# Side-chain edits in a minibinder against a Chloroflexota nucleotidyltransferase domain protein

The starting design is a 67-residue minibinder that lays two helices against its target, a polymerase beta nucleotidyltransferase domain-containing protein from Chloroflexota. All structures are computed, and each effect on binding is a judgement of a predicted interface, not a measurement.

Target sequence: MAEDLVTRLRQALPALLAPLPVDLAYLYGSVVTGYATPFSDVDIGVVLTTLPAPRERLGLLLDLEAWLAENCQIPNADVRILNDAPLIFRGKVVTEGVLLYARDEEVRVAFEVETRMRYFDYRPIHDQLQAAFFADLRERGV

Starting design: MSDEARRELLRALRRFLRAAQFVAEWEEEGADAGGEEDPEDLRELLGFVGEALVEAREAYERFRRSR

Folding the sequences together gives this model.
């Protein structure tokens, strides 16, 4: 089920997203974890080229969801913007989700590297050694 | 009742509810982050939600008349 959906989305999203200010899209949530039902939302996280004002963000989400319903037979898409989402959420999408679309591989790598570095810095005590390692790298690599 | 009128009503309701959800989540995240949100942004978002509510009400009236 998830692989059929991934294939369909990967085929459809480039035409939809190329003219829009969207750099990356990920599939996540119950569809990826295997707990989806026929009534489950199709959770899609997007990374925008630049983060617009909140009203413009809302308009974009609604437009994307409507387009997917009308043109991709996905009437239950739930689109979320990742640019300023809570770090734990972004980290889970990057580590557990499935990439659907990338405008540019370098943008994807930069986003995922930055998200993982911040995600590990946020985690509790068992990640302290990793944070100290990255701090040492910054001192030498600046 | 028209299938088209019913579908348009459900789409308008979904749009309104999705917009309201966005605002609720946006407010919740702002409260967690210490309230650095621009009050003008909230006004604009609530304006959007209000417009969506009007559209849903109008779709409902069209649905009622199509019976």
């Amino acid at each position: 089920m998830a692989e059929d959906l991934v294939t369909r989305l990967r085929q459809a999203l480039p035409a939809l997203l190329a003219p829009l200010p969207v750099d990356l899209a990920y599939l996540y949530g119950s569809v990826v974890t295997g707990y989806a039902t026929p009534f489950s939302d199709v959770d899609i996280g997007v990374v925008l080229t630049t983060l617009p004002a909140p009203r413009e963000r809302l308009g974009l989400l609604l437009d994307l969801e409507a387009w997917l319903a009308e043109n991709c037979q996905i009437p239950n898409a739930d689109v979320r913007i990742l640019n300023d989402a809570p770090l734990i959420f972004r980290g889970k999408v990057v580590t557990e989700g499935v990439l659907l679309y990338a405008r540019d591989e370098e943008v994807r790598v930069a986003f995922e590297v930055e998200t993982r570095m911040r995600y590990f810095d946020y985690r509790p005590i068992h990640d302290q050694l990793q944070a100290a390692f990255f701090a040492d790298l910054r001192e030498r690599g600046v | 009742m028209s299938d088209e009128a019913r579908r348009e009503l459900l789409r308008a309701l979904r749009r309104f509810l999705r917009a309201a959800q966005f605002v609720a989540e946006w407010e919740e995240e702002g409260a967690d982050a210490g309230g650095e949100e621009d009050p003008e942004d909230l006004r604009e978002l609530l304006g959007f939600v209000g417009e969506a509510l009007v559209e849903a009400r109008e779709a409902y009236e069209r649905f009622r008349r199509s019976r």

The binder covers a target helix that presents Pro54, Leu58, Leu61 and Leu62. From the binder's first helix, Arg15, Ala19, Phe22 and Trp26 rest on this hydrophobic patch, while Arg18 forms salt bridges with the target's Glu65 and Asp78. From its second helix, Asp41, Leu45 and Phe48 cover the same patch, and Glu44 and Glu51 meet the target's Arg55.

## 1. F48V

Phe48, in the binder's second helix, lies against the target's Arg55, Leu58 and Leu62. As far as binding the target goes, F48V is predicted to be beneficial, and it is carried forward.

Valine keeps Arg55 and Leu58 but does not reach Leu62. The binder's Arg18 also loses Leu62, but its Arg15 gains a hydrogen bond to that residue's backbone, and its Arg14 now touches the target's Asn76 and bonds to the backbone of Ala77. The smaller side chain may let the first helix settle more favorably.

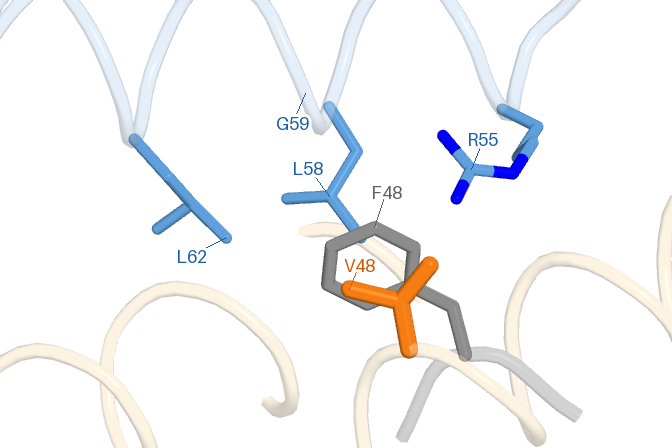
F48V beside the target's Arg55, Leu58, Gly59 and Leu62, with the old side chain gray, the new one orange and target residues blue. Only one of the repeated predictions is pictured each time, with dashes for its possible hydrogen bonds; the text goes by what most predictions agree on, which may be fewer bonds.

## 2. R18I+A19G

In the first helix, Arg18 pairs with the target's Glu65 and Asp78 and hydrogen-bonds to the backbone of Val79, while Ala19 touches Leu58. The binder bearing R18I+A19G is predicted to underperform the best design so far by a wide margin, and is dropped.

The model cannot place this mutant reliably. Isoleucine can make none of arginine's polar bonds, and glycine removes a methyl group while tending to destabilize helices. Either edit could be responsible.

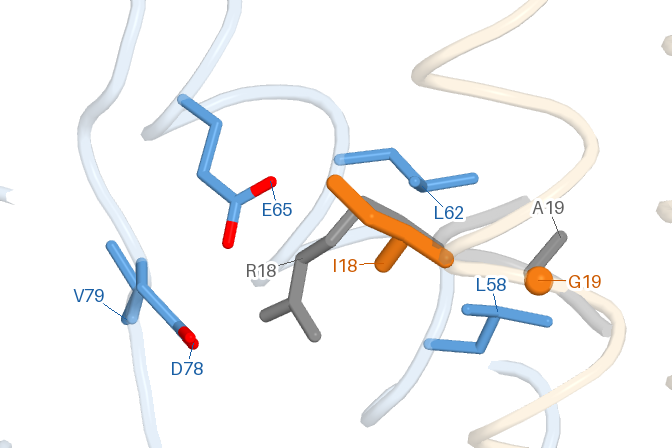
R18I+A19G laid onto the earlier design's pose, with the target's Leu58, Leu62, Glu65, Asp78 and Val79.

## 3. R14H+E29R

The binder's Arg14 contacts the target's Asn76 and the backbone of Ala77, whereas Glu29, further along the first helix, has no steady partner. Predicted binding under R14H+E29R is improved, and both edits are retained.

His14 reproduces both contacts with a shorter, less flexible side chain. Arg29 comes near the target's Arg80, a like charge that would not normally help. The contacts do not explain the gain, and neither edit can be credited alone.

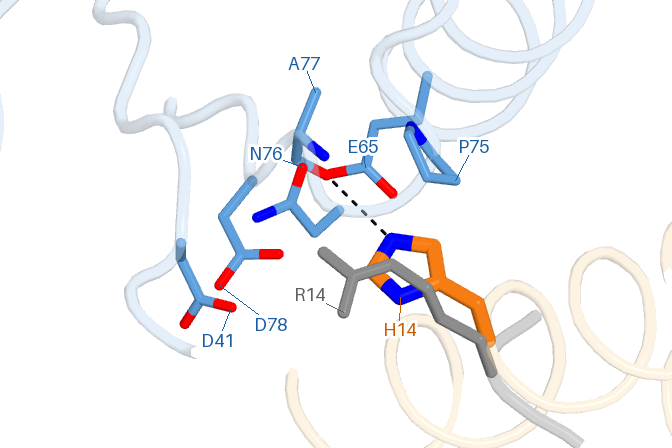
R14H with the target's Asp41, Glu65, Pro75, Asn76, Ala77 and Asp78.

## 4. Q21G

Gln21, in the binder's first helix, only grazes the target's Arg80. The edit Q21G leaves predicted affinity about as it is, and is not adopted.

Gly21 makes no lasting contact, while the binder's His14 picks up a hydrogen bond to the target's Asp78. The glutamine appears to contribute little.

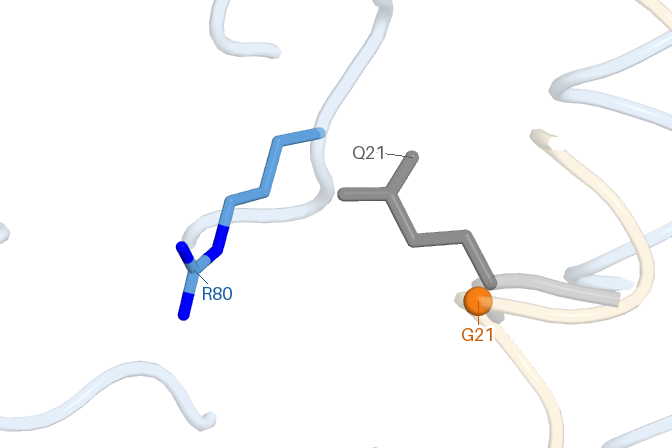
Q21G near the target's Arg80.

## 5. E37V

Glu37 sits in a binder loop, with no stable contact to the target. With E37V swapped in, the design is expected to be a stronger binder, and it becomes the best design so far.

Val37 does not engage the target either. The binder's Arg29 is no longer close to the target's Arg80, although Arg18 now is. Removing a charge from this very acidic loop may alter its shape or the binder's electrostatics, but no direct contact accounts for the result.

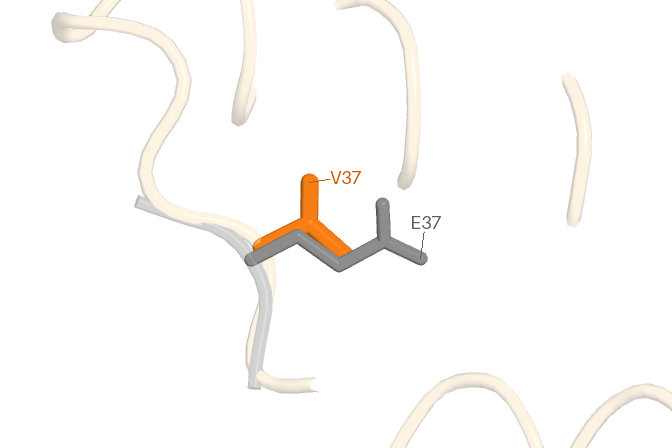
E37V, with no target residue close enough to be drawn.

## 6. L45H

Leu45, in the second helix, nestles against the target's Pro54 and Leu58. Owing to L45H, the modelled interaction is severely undermined, and the leucine stays.

No dependable binding arrangement emerges. A polar, flat imidazole probably suits this hydrophobic surface poorly, since burying it would leave its nitrogens without partners.

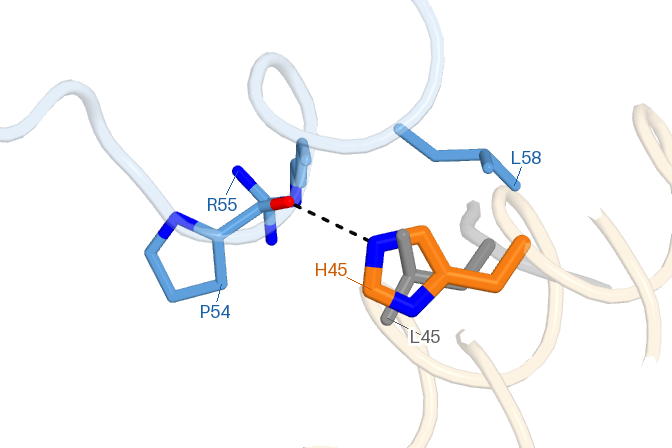
L45H with the target's Pro54, Arg55 and Leu58.

## 7. E51R

The second helix's Glu51 paired with the target's Arg55 at the start, but has no steady contact in the best design so far. For predicted binding, E51R is neutral, and it is not kept.

Arg51 brings a like charge close to Arg55 at no evident cost, perhaps because both long side chains can turn toward solvent.

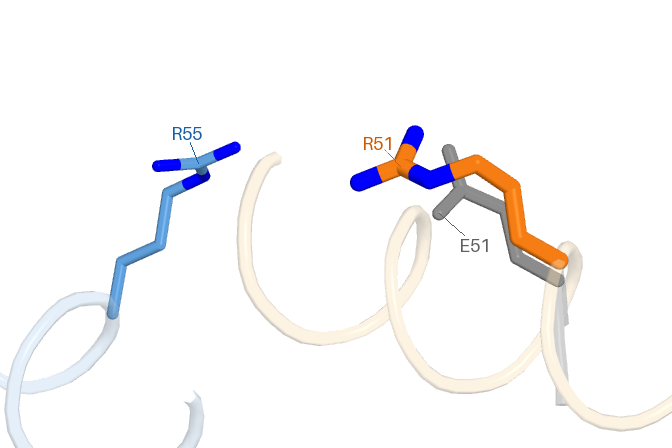
E51R beside the target's Arg55.

## 8. E51R+E55A

This mutant combines the same charge reversal with an edit at the binder's Glu55, a turn further along; neither glutamate holds on to the target. The binder carrying E51R+E55A is computed to perform like the best design so far, which remains unchanged.

Arg51 again approaches the target's Arg55, and Ala55 finds no partner. Negative charge on this stretch seems dispensable.

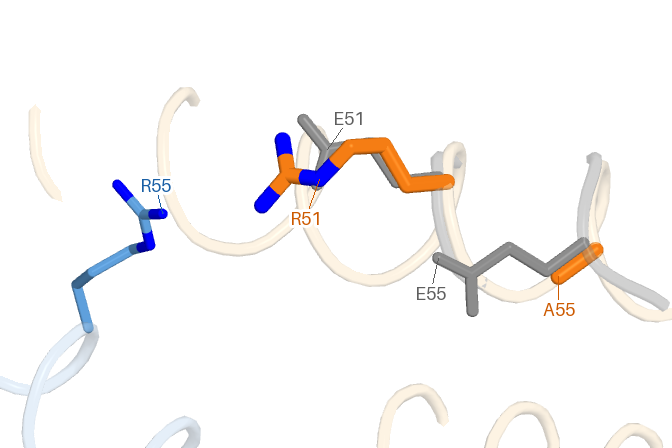
E51R+E55A with the target's Arg55.

## 9. A20V

Ala20 follows the contacting Ala19 in the binder's first helix, but does not itself rest on the target. Modelled binding under A20V is preserved, and alanine is retained.

Valine makes no steady contact either, so the added bulk presumably falls outside the interface.

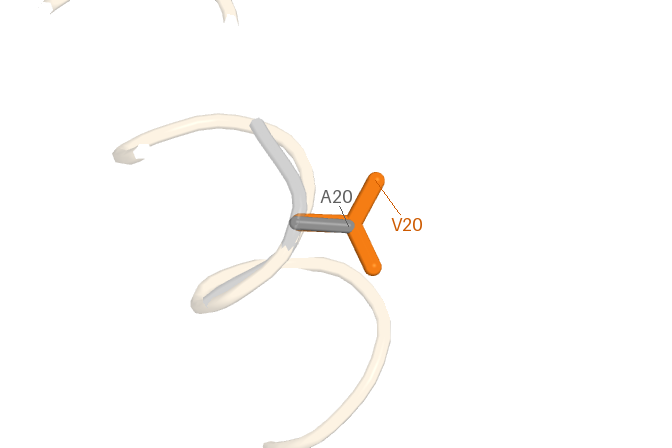
A20V, with no target residue within drawing range.

## 10. E51S

The binder's Glu51, still without a regular partner, is here shortened to serine. E51S has no appreciable effect on predicted affinity and is set aside.

Ser51 is likewise unengaged. Acidic, basic and small neutral side chains all fare alike, suggesting that the original salt bridge is not needed.

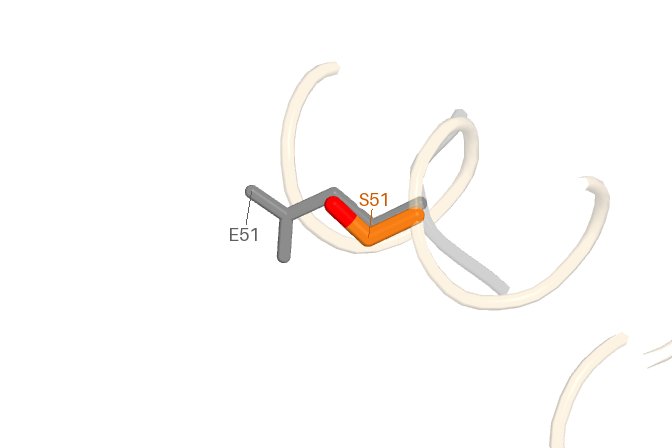
E51S, with no target residue near enough to appear.

## 11. F22E+E44R

The binder's Phe22 lies across the target's Arg57, Leu58 and Leu61, and its Glu44 rests against Arg55. Introducing F22E+E44R yields a much weaker binder in the prediction, and both edits are discarded.

The mutant has no well-defined position on the target. Glu22 would put a charge against two leucines, and Arg44 would face another arginine. Both are plausible liabilities, but their shares cannot be separated.

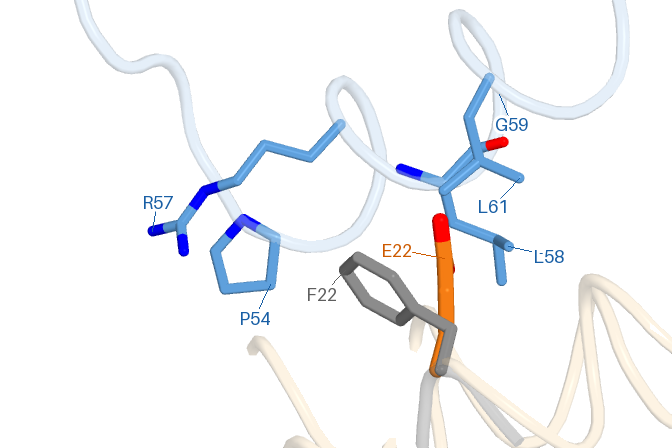
F22E laid onto the earlier design's pose, with the target's Pro54, Arg57, Leu58, Gly59 and Leu61.

## 12. F22H+L45E

The binder's Phe22 and Leu45 approach the target's Leu58 from different helices, the former also touching Arg57 and Leu61, the latter Pro54. With F22H+L45E, the computed interaction is greatly weakened, and the mutant is abandoned.

The binder shifts. His22 keeps only Leu58 and hydrogen-bonds to the target's Glu65, while Glu45 remains against Pro54 and Leu58. The binder's Arg11 and Arg15 gain salt bridges to Glu70 and Asp63, respectively, and Ala19 reaches Leu62, but His14 loses Asn76 and Ala77, and Arg18 no longer lies along Glu65. The new polar bonds apparently cannot repay the loss of hydrophobic cover.

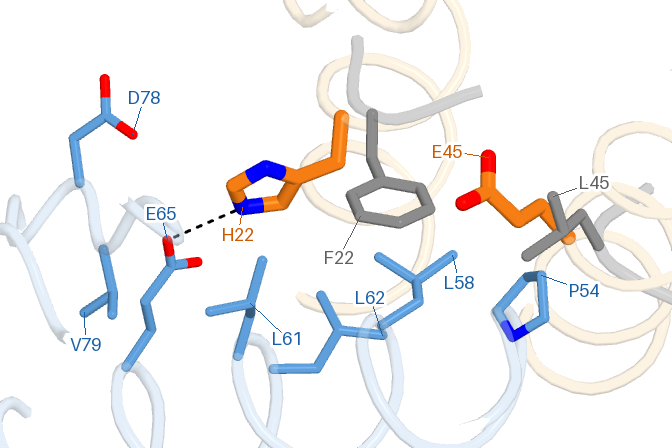
F22H+L45E with the target's Pro54, Leu58, Leu61, Leu62, Glu65, Asp78 and Val79.

## 13. R15D

Arg15, in the first helix, leans on the target's Leu62. In terms of predicted binding, R15D is strongly detrimental, so the arginine remains.

Asp15 still touches Leu62. The binder's His14 trades its bond to the Ala77 backbone for one to Glu65, and Phe22 reaches Pro54. Aspartate offers less aliphatic surface than arginine and places a negative charge near the target's Asp63 and Glu65, which may explain the penalty.

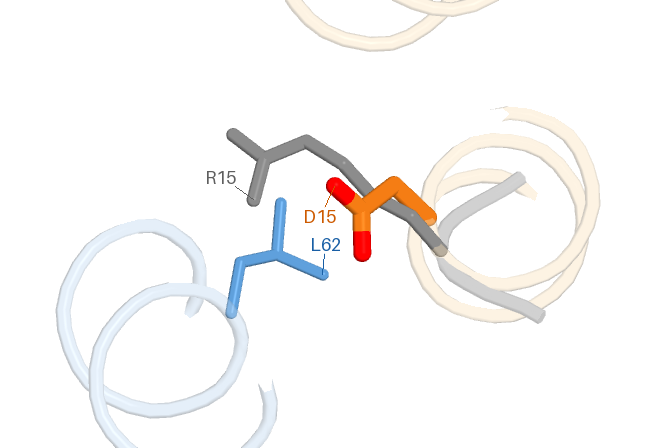
R15D against the target's Leu62.

## 14. H14Q+R29L

The binder's His14 holds the target's Asn76 and Ala77 backbone, and Arg29, though near Arg57, now forms a salt bridge with the target's Asp84. The H14Q+R29L mutant is expected to fall short of the best design so far and is not carried forward.

Gln14 merely brushes the target's Pro75, and Leu29 has no steady contact. The binder's Arg18 regains Leu62 but draws back from Asp78 and Arg80. Polar attachments are lost at both edited positions, and either loss could matter.

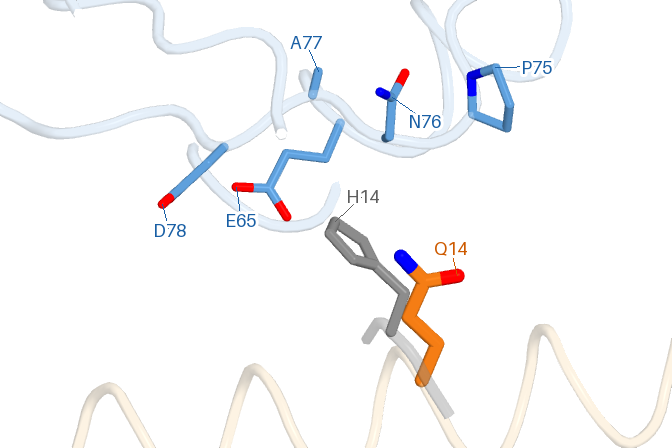
H14Q with the target's Glu65, Pro75, Asn76, Ala77 and Asp78.

## 15. R11K

Arg11, early in the first helix, touches the target's Ala69. Binding under R11K is predicted to be maintained, and the edit is not taken up.

Lys11 forms a salt bridge with the target's Glu70 instead. At this edge of the interface, one contact seems about as good as the other.

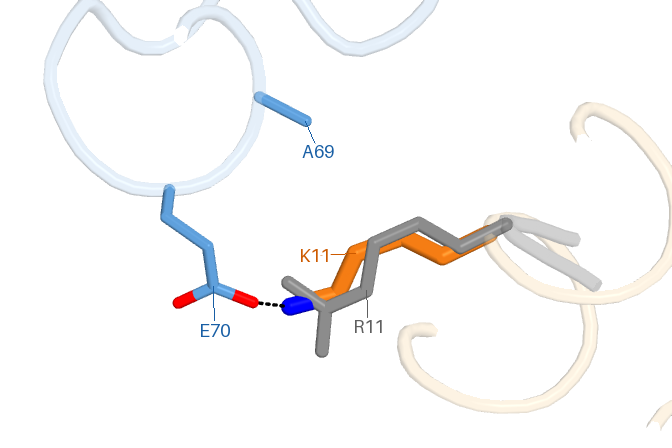
R11K beside the target's Ala69 and Glu70.

## 16. F22H

The binder's Phe22, which covers the target's Arg57, Leu58 and Leu61, is now edited alone. F22H lowers predicted affinity and is rejected.

His22 retains both leucines, loses Arg57 and bonds to Glu65. The changes elsewhere repeat those of F22H+L45E, including the new salt bridges and the detachment of the binder's His14. The histidine may draw the helix away from its better seating. The loss is smaller than in the double mutant, implying that L45E adds its own penalty there.

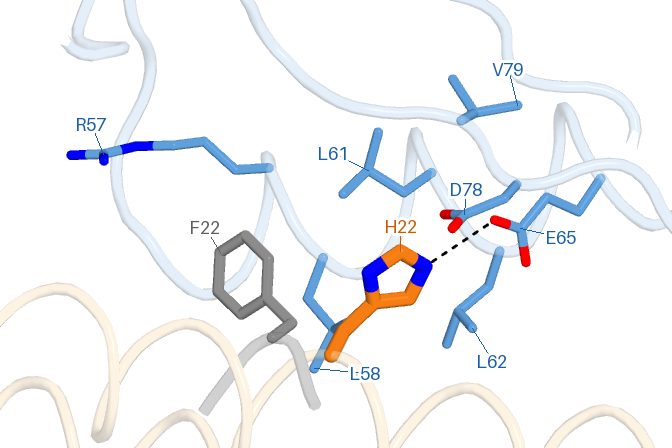
F22H with the target's Arg57, Leu58, Leu61, Leu62, Glu65, Asp78 and Val79.

## 17. V48F

The binder's Val48 now touches only the target's Leu58, and V48F restores the original residue. The reversion is predicted to give a weaker binder, so valine is kept.

Phe48 again spans Arg55, Leu58 and Leu62, while the binder's His14 gains a bond to Glu65 and Phe22 reaches Pro54. Valine is thus preferred in two backgrounds despite touching less, possibly because the ring hinders the seating of the helices.

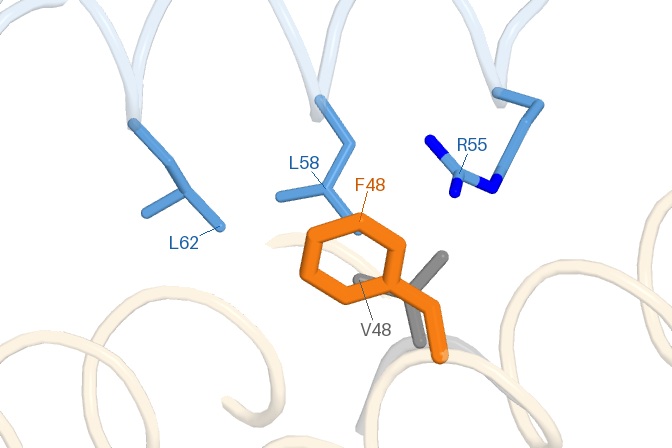
V48F with the target's Arg55, Leu58 and Leu62.

## The resulting design and the target's preferences

The best design overall carries R14H+E29R+E37V+F48V. It is predicted to bind far better than the starting design, with a confidently modelled interface.

Final design: MSDEARRELLRALHRFLRAAQFVAEWEERGADAGGEVDPEDLRELLGVVGEALVEAREAYERFRRSR

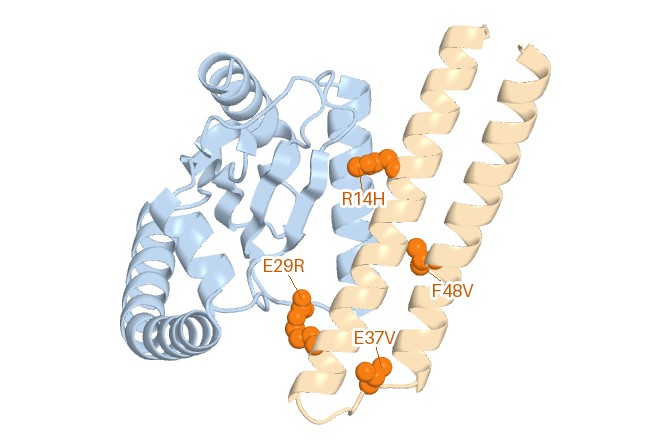
The final complex, with the target pale blue, the binder pale orange and the side chains that differ from the start as orange spheres.

The predictions favor hydrophobic cover for the target's patch around Leu58: phenylalanine at binder position 22, leucine at 45 and the compact valine at 48. Ala19 and Trp26 complete that cover, though neither is tested alone. Beside the patch, they favor arginine at 15, over the target's Leu62.

Around this core, the favored design uses Arg18 to engage the target's Glu65, Asp78 and Val79 backbone, His14 to hold Asn76 and Ala77, and Arg29 to pair with Asp84. These positions are edited only in pairs, so their individual worth is uncertain. Valine is preferred to glutamate at loop position 37 for unclear reasons, while binder positions 11, 20, 21, 51 and 55 tolerate the edits tried.

The predictions disfavor polar or charged side chains at 22 and 45, aspartate at 15 and a bulky ring at 48. Extra contacts or salt bridges do not by themselves make a better predicted binder against this target.